# Fitting a helical minibinder to an archease surface

How does a small protein grip a surface where acidic side chains lie beside exposed hydrophobic ones? Covering a carboxylate strips away its water, a cost that new interactions must repay. Here the surface belongs to an archease domain-containing protein from Bacillota, and the binder is a 73-residue minibinder that meets it with two helices.

Target sequence: MSMAKGFLVVDHVADVRIKAWGEGFADVFSQVAKGMWSVMFGEAQIPAIDRWHIEVTGIDMEDLLIAFLNEQLVLFDTDGLVMAHIEELTIEAGPDGEELRLEAVLCGAPVSQVDANINVQIKAATFHGLELTPTEAWVTFDV

Starting binder: VSSIEEIIKEVVEMARQIDQELRKSFREMMAHADGDDKEELKKIYRELRHILQIAAYDVLMRLKRRRRRREAQ

Folding the sequences together gives this model.
């Protein structure tokens, strides 16, 4: 009579996908980043009281975008830095053209200075369904 | 280490070093690959990059929960 075995499919959080657009890769990257932070903090006003530098590399433009977003997530998880906007962003090709380098100055605040709770935890930006052109991107986030 | 904060920073640095070595190795393999193999190597590299990010996230979350428990004691 007793059935001591079984399984249960439990609810899961769906992935989040963002479409962003702009004029050129720097605009598109900036808008994807703004979208990512909007997913996490909604319409909260993020103070622009701190500035920090990000430097990442990638093997192509798609890899560079993912590296840029994931570095922001690492800084949030370690230092509590929440982005309000990007002050500067440059992308340069390496000598052989097979490696790209991004440098950016981000403005924002420590999470302790943000008058809002986090809405959604993001684990990573992913390559799944990634689409990227000089004017548009689609990025899927693992939550 | 004396603090969880120092351990967290060391884990992040370790993950960054692994990522740098992964990219270096990928470039070396790409230098000797043909077009079909290049596309396959790129897919493998992307999967490894994602696995590293998820692993780093999971480790950091465990350390942050441990820190929170110590602050509550």
């Amino acid at each position: 009579m007793s059935m001591a075995k079984g399984f249960l499919v439990v609810d899961h959080v769906a992935d989040v996908r963002i479409k962003a657009w702009g004029e050129g890769f720097a605009d598109v990257f900036s808008q994807v980043a703004k979208g990512m932070w909007s997913v996490m903090f909604g319409e909260a006003q993020i103070p622009a009281i701190d500035r920090w530098h990000i430097e990442v590399t990638g093997i192509d433009m798609e890899d560079l975008l993912i590296a840029f977003l994931n570095e922001q997530l690492v800084l949030f998880d370690t230092d509590g830095l929440v982005m309000a906007h990007i002050e500067e962003l440059t992308i340069e090709a390496g000598p052989d053209g097979e490696e790209l380098r991004l440098e950016a100055v981000l403005c924002g605040a420590p999470v302790s200075q943000v008058d809002a709770n986090i809405n959604v935890q993001i684990k990573a930006a992913t390559f799944h369904g990634l689409e990227l052109t000089p004017t548009e991107a689609w990025v899927t986030f693992d939550v | 280490v004396s603090s969880i904060e120092e351990i967290i920073k060391e884990v992040v640095e370790m993950a960054r070093q692994i990522d740098q070595e992964l990219r270096k190795s990928f470039r070396e393999m790409m230098a000797h690959a043909d077009g079909d193999d290049k596309e396959e190597l790129k897919k493998i590299y992307r999967e490894l990059r994602h696995i590293l990010q998820i692993a780093a996230y999971d480790v950091l979350m465990r350390l942050k929960r441990r820190r929170r428990r110590r602050e509550a004691q």

All structures are computed, and each swap's effect is inferred from those predictions rather than measured. Each step alters the parent, the best binder so far, which stays in place unless a variant improves on it.

## Step 1: R23E, K42L, R49A

True or false: would R23E, K42L and R49A cost some binding? True, and the predicted loss is large. In the parent, R23 on helix 1 forms a salt bridge with target E99, while K42 and R49 on helix 2 pair with target D60 and D63. The variant cannot be placed reliably, plausibly because it sheds three positive charges and brings a carboxylate toward an acidic patch.

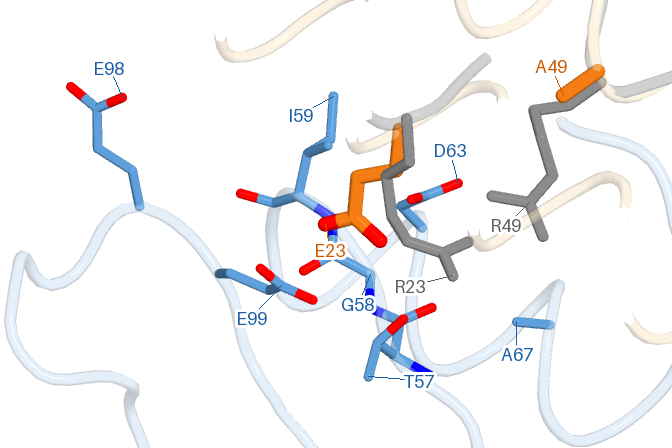
R23E and R49A laid onto the parent's pose near target T57, D63 and E99, with old side chains gray, new ones orange and target residues blue. These views use one predicted model apiece and draw its polar contacts as dashes; the text counts only contacts that most of the models share.

## Step 2: R23A, F26Y, R49Y

What should we expect from R23A, F26Y and R49Y? Binding is likely much impaired, and no dependable pose emerges. The parent's F26, on helix 1, rests against target I59, and tyrosine keeps that ring. Removing both arginines, with their salt bridges, seems the likelier cause.

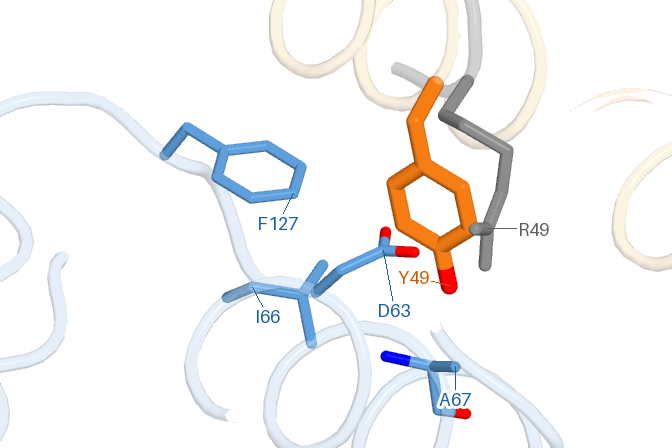
R49Y beside target D63, I66, A67 and F127.

## Step 3: R27I, K64F

How do R27I and K64F alter the interaction? It is predicted to weaken. On helix 1, I27 trades salt bridges with target D96 and E99 for packing against target I59 and E99, and binder F26 loses its contact. On helix 2, F64 still touches target D77 but cannot hydrogen-bond to its backbone as lysine does. Either swap could be responsible.

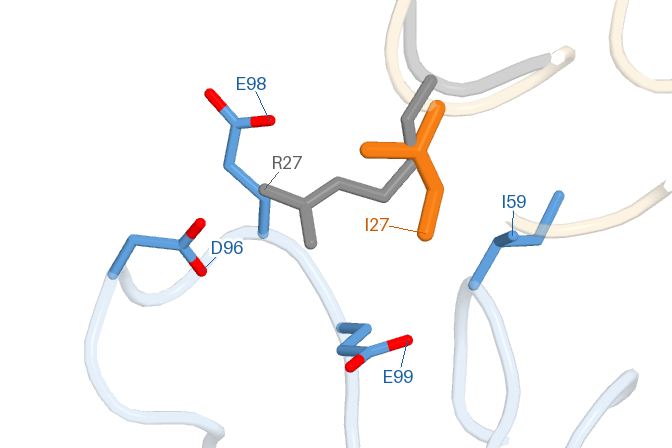
R27I among target I59, D96, E98 and E99.

## Step 4: K9H, E10M, R27F

True or false: would K9H, E10M and R27F cost some binding? False; predicted binding improves, and all three enter the parent. F27 lies against target I59, E98 and E99, suggesting that a broad ring suits these loops. Binder R49 gains a hydrogen bond to the backbone of target T57, and binder K64 a salt bridge with target D77. Positions 9 and 10 on helix 1 make no lasting contact, though they may contribute indirectly.

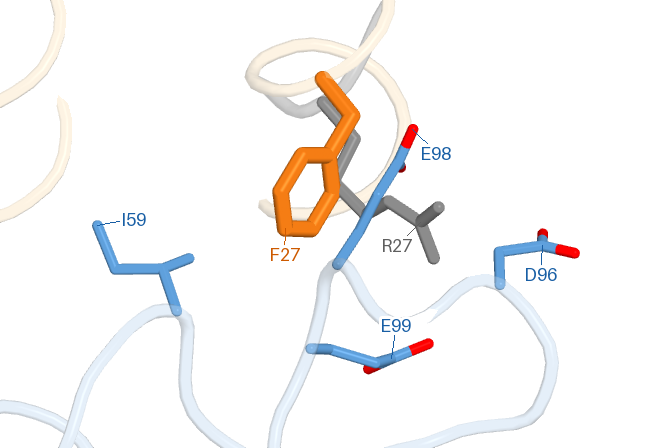
R27F among target I59, D96, E98 and E99.

## Step 5: K42S, Y45F, R49H

How should K42S, Y45F and R49H compare with the parent? Binding is likely far weaker. Helix 2 loses its salt bridges to target D60 and D63, with H49 touching target F127 instead. F45 keeps its packing but lacks the hydroxyl that bonds to target D63. Binder R23 switches to that aspartate, apparently without making up the loss.

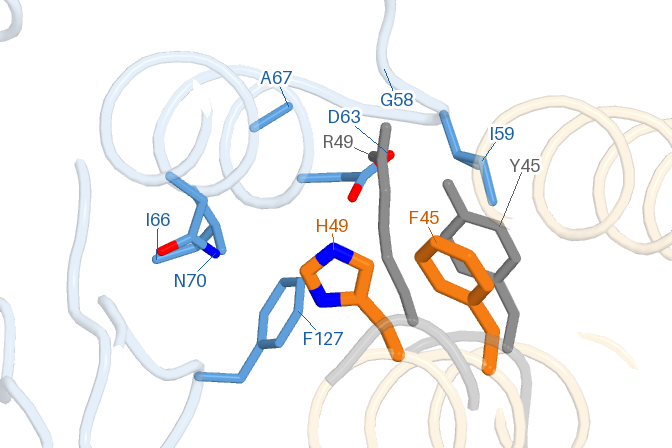
R49H and Y45F near target I59, D63 and F127.

## Step 6: R23L, R46V

What do R23L and R46V do to the interaction? The modelled interaction is greatly diminished, leaving the pose uncertain. The parent's R46, on helix 2, pairs with target D60 and leans on target F127. Both replacements are nonpolar, so lost salt bridges at 23 and 46 are a reasonable explanation.

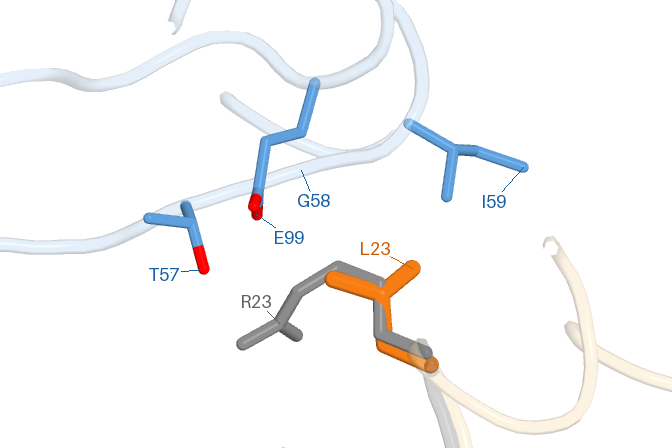
R23L laid onto the parent's pose near target T57, G58, I59 and E99.

## Step 7: I8L, R46K, Q53E

True or false: would I8L, R46K and Q53E cost some binding? True; predicted binding falls sharply, with no trustworthy pose. In the parent, I8 on helix 1 touches target T78, and Q53 on helix 2 sits against target N70 and A124. The swaps look conservative, but glutamate adds a negative charge and lysine offers fewer hydrogen bonds than arginine. Their separate effects are unresolved.

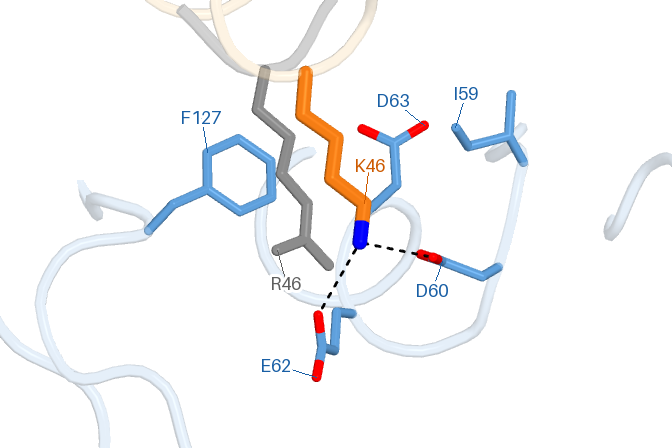
R46K near target D60, E62, D63 and F127.

## Step 8: M61Q

What is the expected outcome of M61Q? Binding is likely improved, and Q61 joins the parent. At this helix 2 position, methionine merely rests against target D77, whereas glutamine hydrogen-bonds to target D77 and Q121. An amide both donates and accepts hydrogen bonds, which probably suits these polar neighbours. The gain comes despite binder K42 losing its salt bridge.

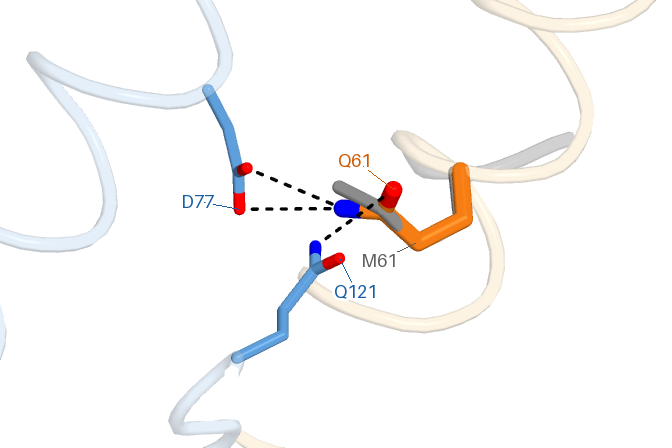
M61Q with target D77 and Q121.

## Step 9: Y45V, Y57V

How do Y45V and Y57V change the interaction? It is predicted to weaken greatly. On helix 2, V45 keeps target I59 but loses D63, while V57 keeps target K123 but loses Q121. Binder Q53 also loses a hydrogen bond to the backbone of target K123. Valine has no hydroxyl, reaches less far and is a modest helix former, all possible contributors.

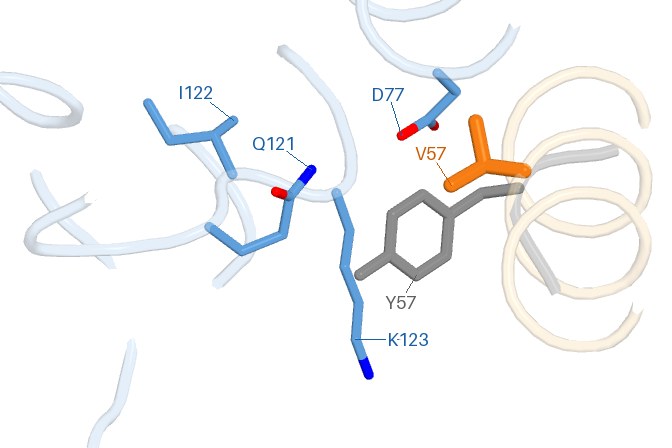
Y57V near target D77, Q121 and K123.

## Step 10: R23K, F26Y

True or false: would R23K and F26Y cost some binding? False; the model predicts a gain, and both are carried forward. K23 lies against target T57 and G58, giving up arginine's hydrogen bond and salt bridge, while Y26 still covers target I59. Binder K42 regains target D60, but binder R49 loses its backbone hydrogen bond. These mixed changes do not clearly explain the gain.

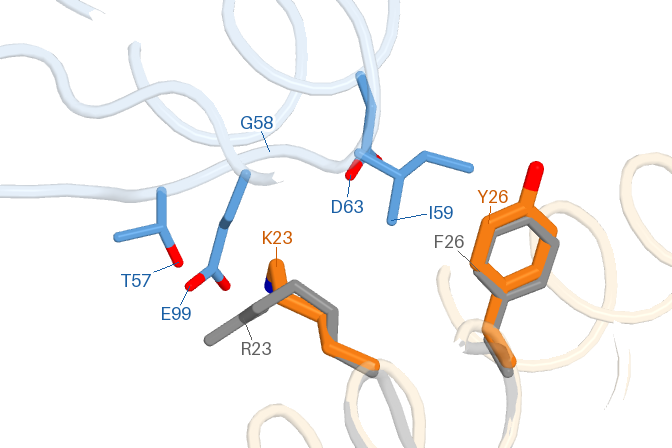
R23K and F26Y near target T57, G58, I59 and E99.

## Step 11: F27K, Y45R

What should we expect from F27K and Y45R? Binding is likely impaired. K27 forms a salt bridge with target E99, and R45 forms one with target D63, but two aromatic rings are gone and position 27 no longer covers target I59. Ring packing at one or both positions may be worth more than the added charge pairs.

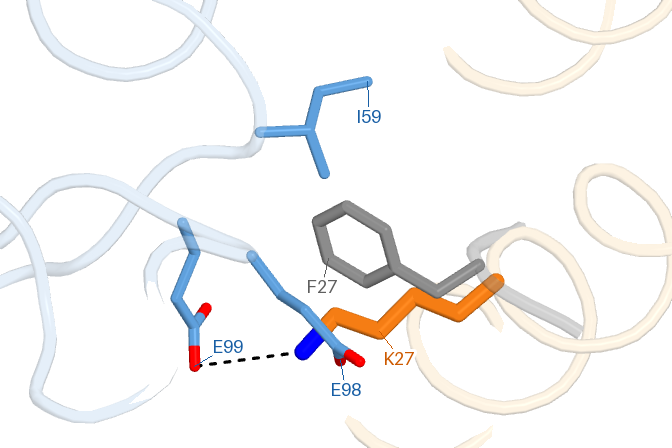
F27K beside target I59, E98 and E99.

## Step 12: H50Q, Q61F

How do H50Q and Q61F affect the interaction? The computed interaction is much diminished. Q50, on helix 2, preserves histidine's contact with target T126. F61 loses the hydrogen bonds to target D77 and Q121 and finds no stable partner, and binder Q53 loses its backbone bond. The contacts point toward position 61, without clearing position 50.

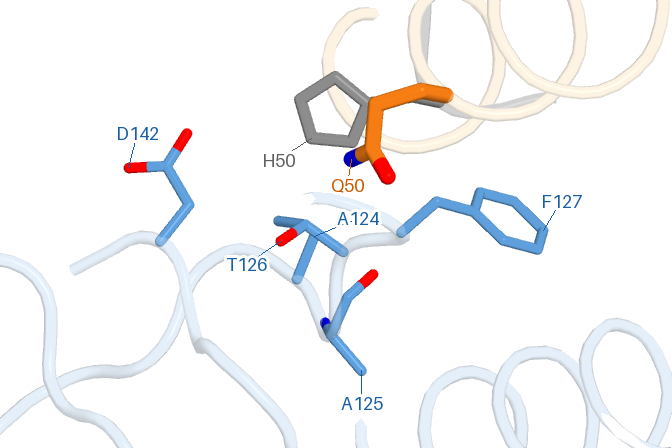
H50Q near target A125, T126, F127 and D142.

## Step 13: R46I

True or false: would R46I cost some binding? True, a loss is predicted. Isoleucine retains the contact with target F127 but cannot form the salt bridge with target D60. No other contact changes, so that charge pair probably accounts for the difference.

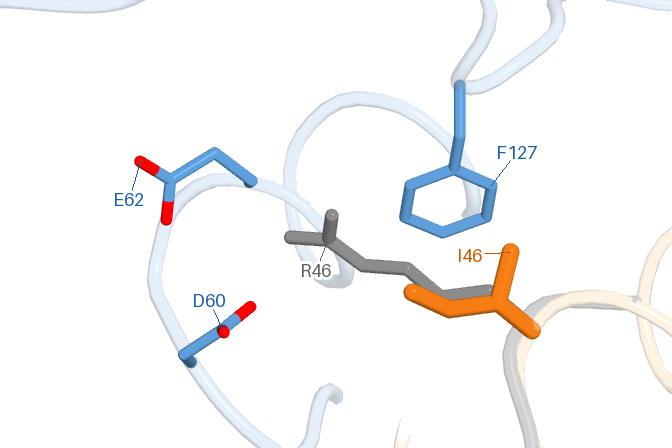
R46I with target D60, E62 and F127.

## Step 14: Y26M, Q53N

How should Y26M and Q53N compare with the parent? Binding is likely far weaker. M26 loses hold of target I59. N53, one methylene shorter than glutamine, only grazes target N70, A124 and A125 and misses the backbone of target K123. Binder K42 also loses its salt bridge. Both ring shape and amide reach may matter.

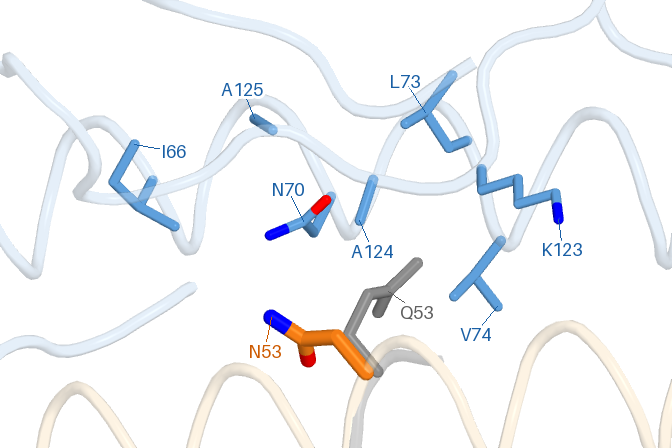
Q53N near target N70, K123, A124 and A125.

## Step 15: K64Y

What does K64Y do to the interaction? It is predicted to weaken it. Lysine lies along target D77 and pairs with its charge, whereas neutral tyrosine only brushes it. This single swap suggests that a flexible, positive side chain suits this end of helix 2.

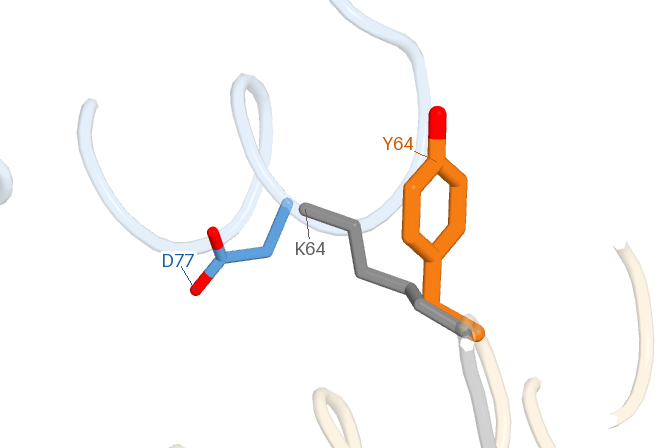
K64Y beside target D77.

## Step 16: F27Y, K64E, R67F

True or false: would F27Y, K64E and R67F cost some binding? True, modelled binding drops. Y27 keeps target I59 but loses E98 and E99. E64 no longer engages target D77, plausibly because like charges repel, and F67, further along helix 2, loses a faint contact with target T78. A new hydrogen bond from binder R68 to that threonine's backbone apparently falls short of compensating.

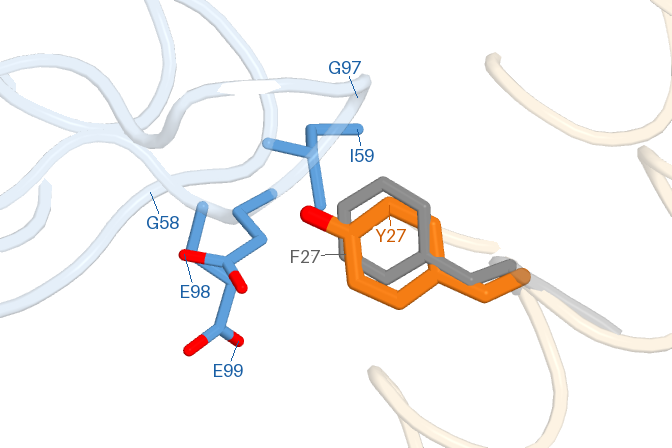
F27Y near target I59, E98 and E99.

## Step 17: K23Q, Q61R

What is the expected outcome of K23Q and Q61R? Binding is likely much impaired. Q23 hydrogen-bonds to target T57 but carries no charge. R61 keeps the bond to target Q121 yet, although positive, loses target D77. Either change may hurt, but the contacts do not explain so large a drop.

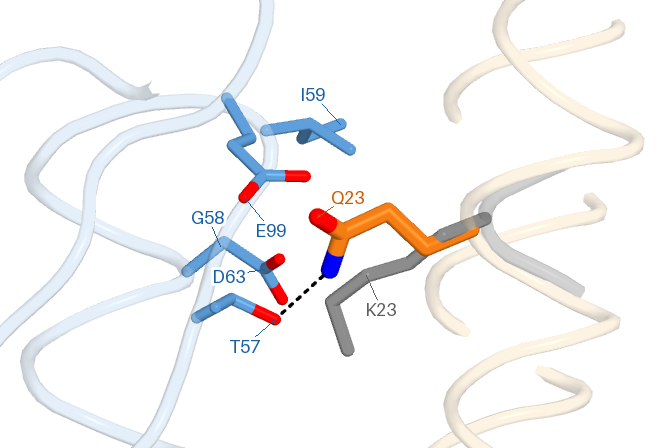
K23Q near target T57, G58, I59 and E99.

## Step 18: I8M, A56L

How do I8M and A56L alter the interaction? The predicted interaction is enhanced, and both enter the parent. M8 maintains contact with target T78, and L56 on helix 2 just reaches target V74. Binder H9 now hydrogen-bonds to target D79, and binder L60 adds contact with target D77. Together the swaps may seat the binder more snugly along this target helix.

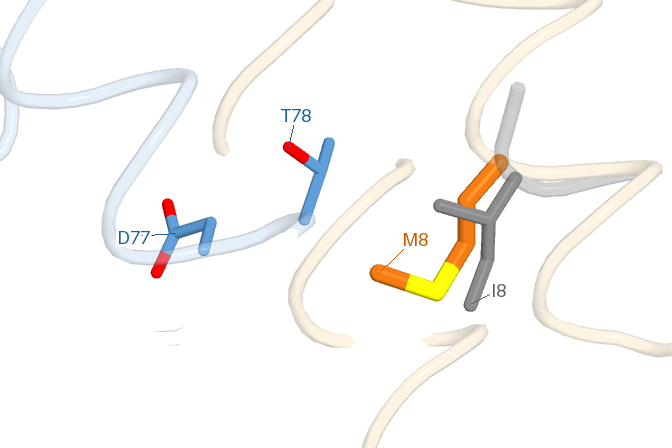
I8M beside target D77 and T78.

## Step 19: M14K, K24R

True or false: would M14K and K24R cost some binding? False; predicted binding is about the same, and the parent stays. Neither helix 1 position makes a lasting target contact before or after, which probably explains why so little changes.

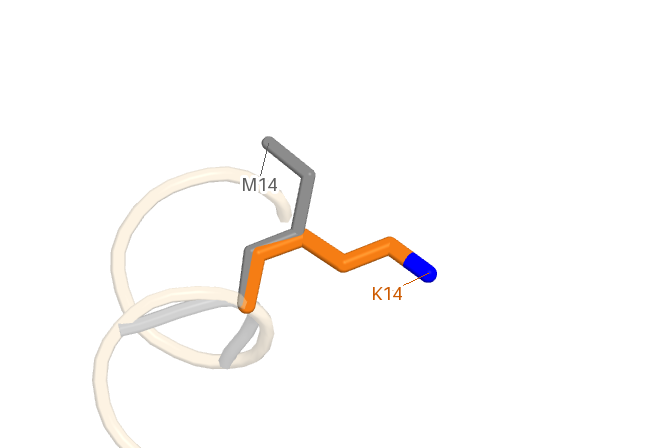
M14K, with no target residue close enough to draw.

## What this target wants from a binder

The best design comes from step 18 and carries I8M, K9H, E10M, R23K, F26Y, R27F, A56L and M61Q. Its interface is modelled with confidence, and it is predicted to bind far better than the start.

Final binder: VSSIEEIMHMVVEMARQIDQELKKSYFEMMAHADGDDKEELKKIYRELRHILQIALYDVLQRLKRRRRRREAQ

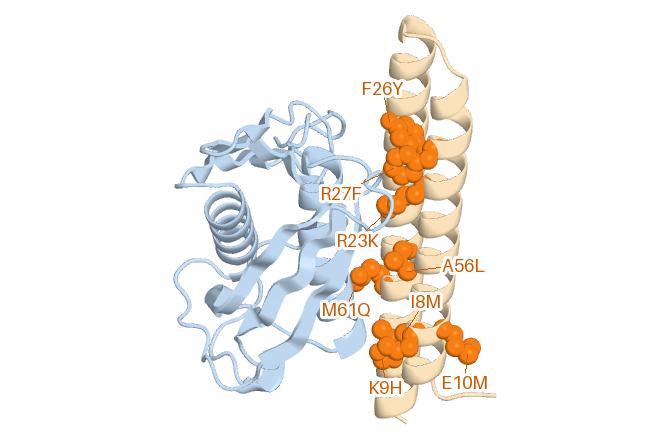
The final complex, with the target pale blue, the binder pale orange and side chains that differ from the start as orange spheres.

The predictions favor positive side chains facing particular target carboxylates: binder K42 and R46 at D60, binder R49 at D63, and binder K64 at D77. Single swaps support this at 46 and 64, while the evidence at 42 and 49 comes from combinations. Position 23 is lysine or arginine in every favored design. Binder R16 pairs with target E71 but is untested.

They also favor aromatic rings at binder 26, 27 and 45 around target I59, with Y45 hydrogen-bonding to target D63. Binder Q53, Y57 and Q61 supply long, neutral hydrogen-bonding groups for the target's K123 backbone, Q121 and D77. Nonpolar binder M8, V12, L56 and L60 line the target helix around V74 and T78.

The predictions argue against stripping the positive charges, placing acids at 23, 53 or 64, shortening the side chains at 45, 53 or 57, and replacing Q61 with phenylalanine or arginine. They also discourage trading the rings at 27 and 45 for extra salt bridges, however acidic the surface. Most of these cautions rest on combined swaps, so they are less certain for any one position.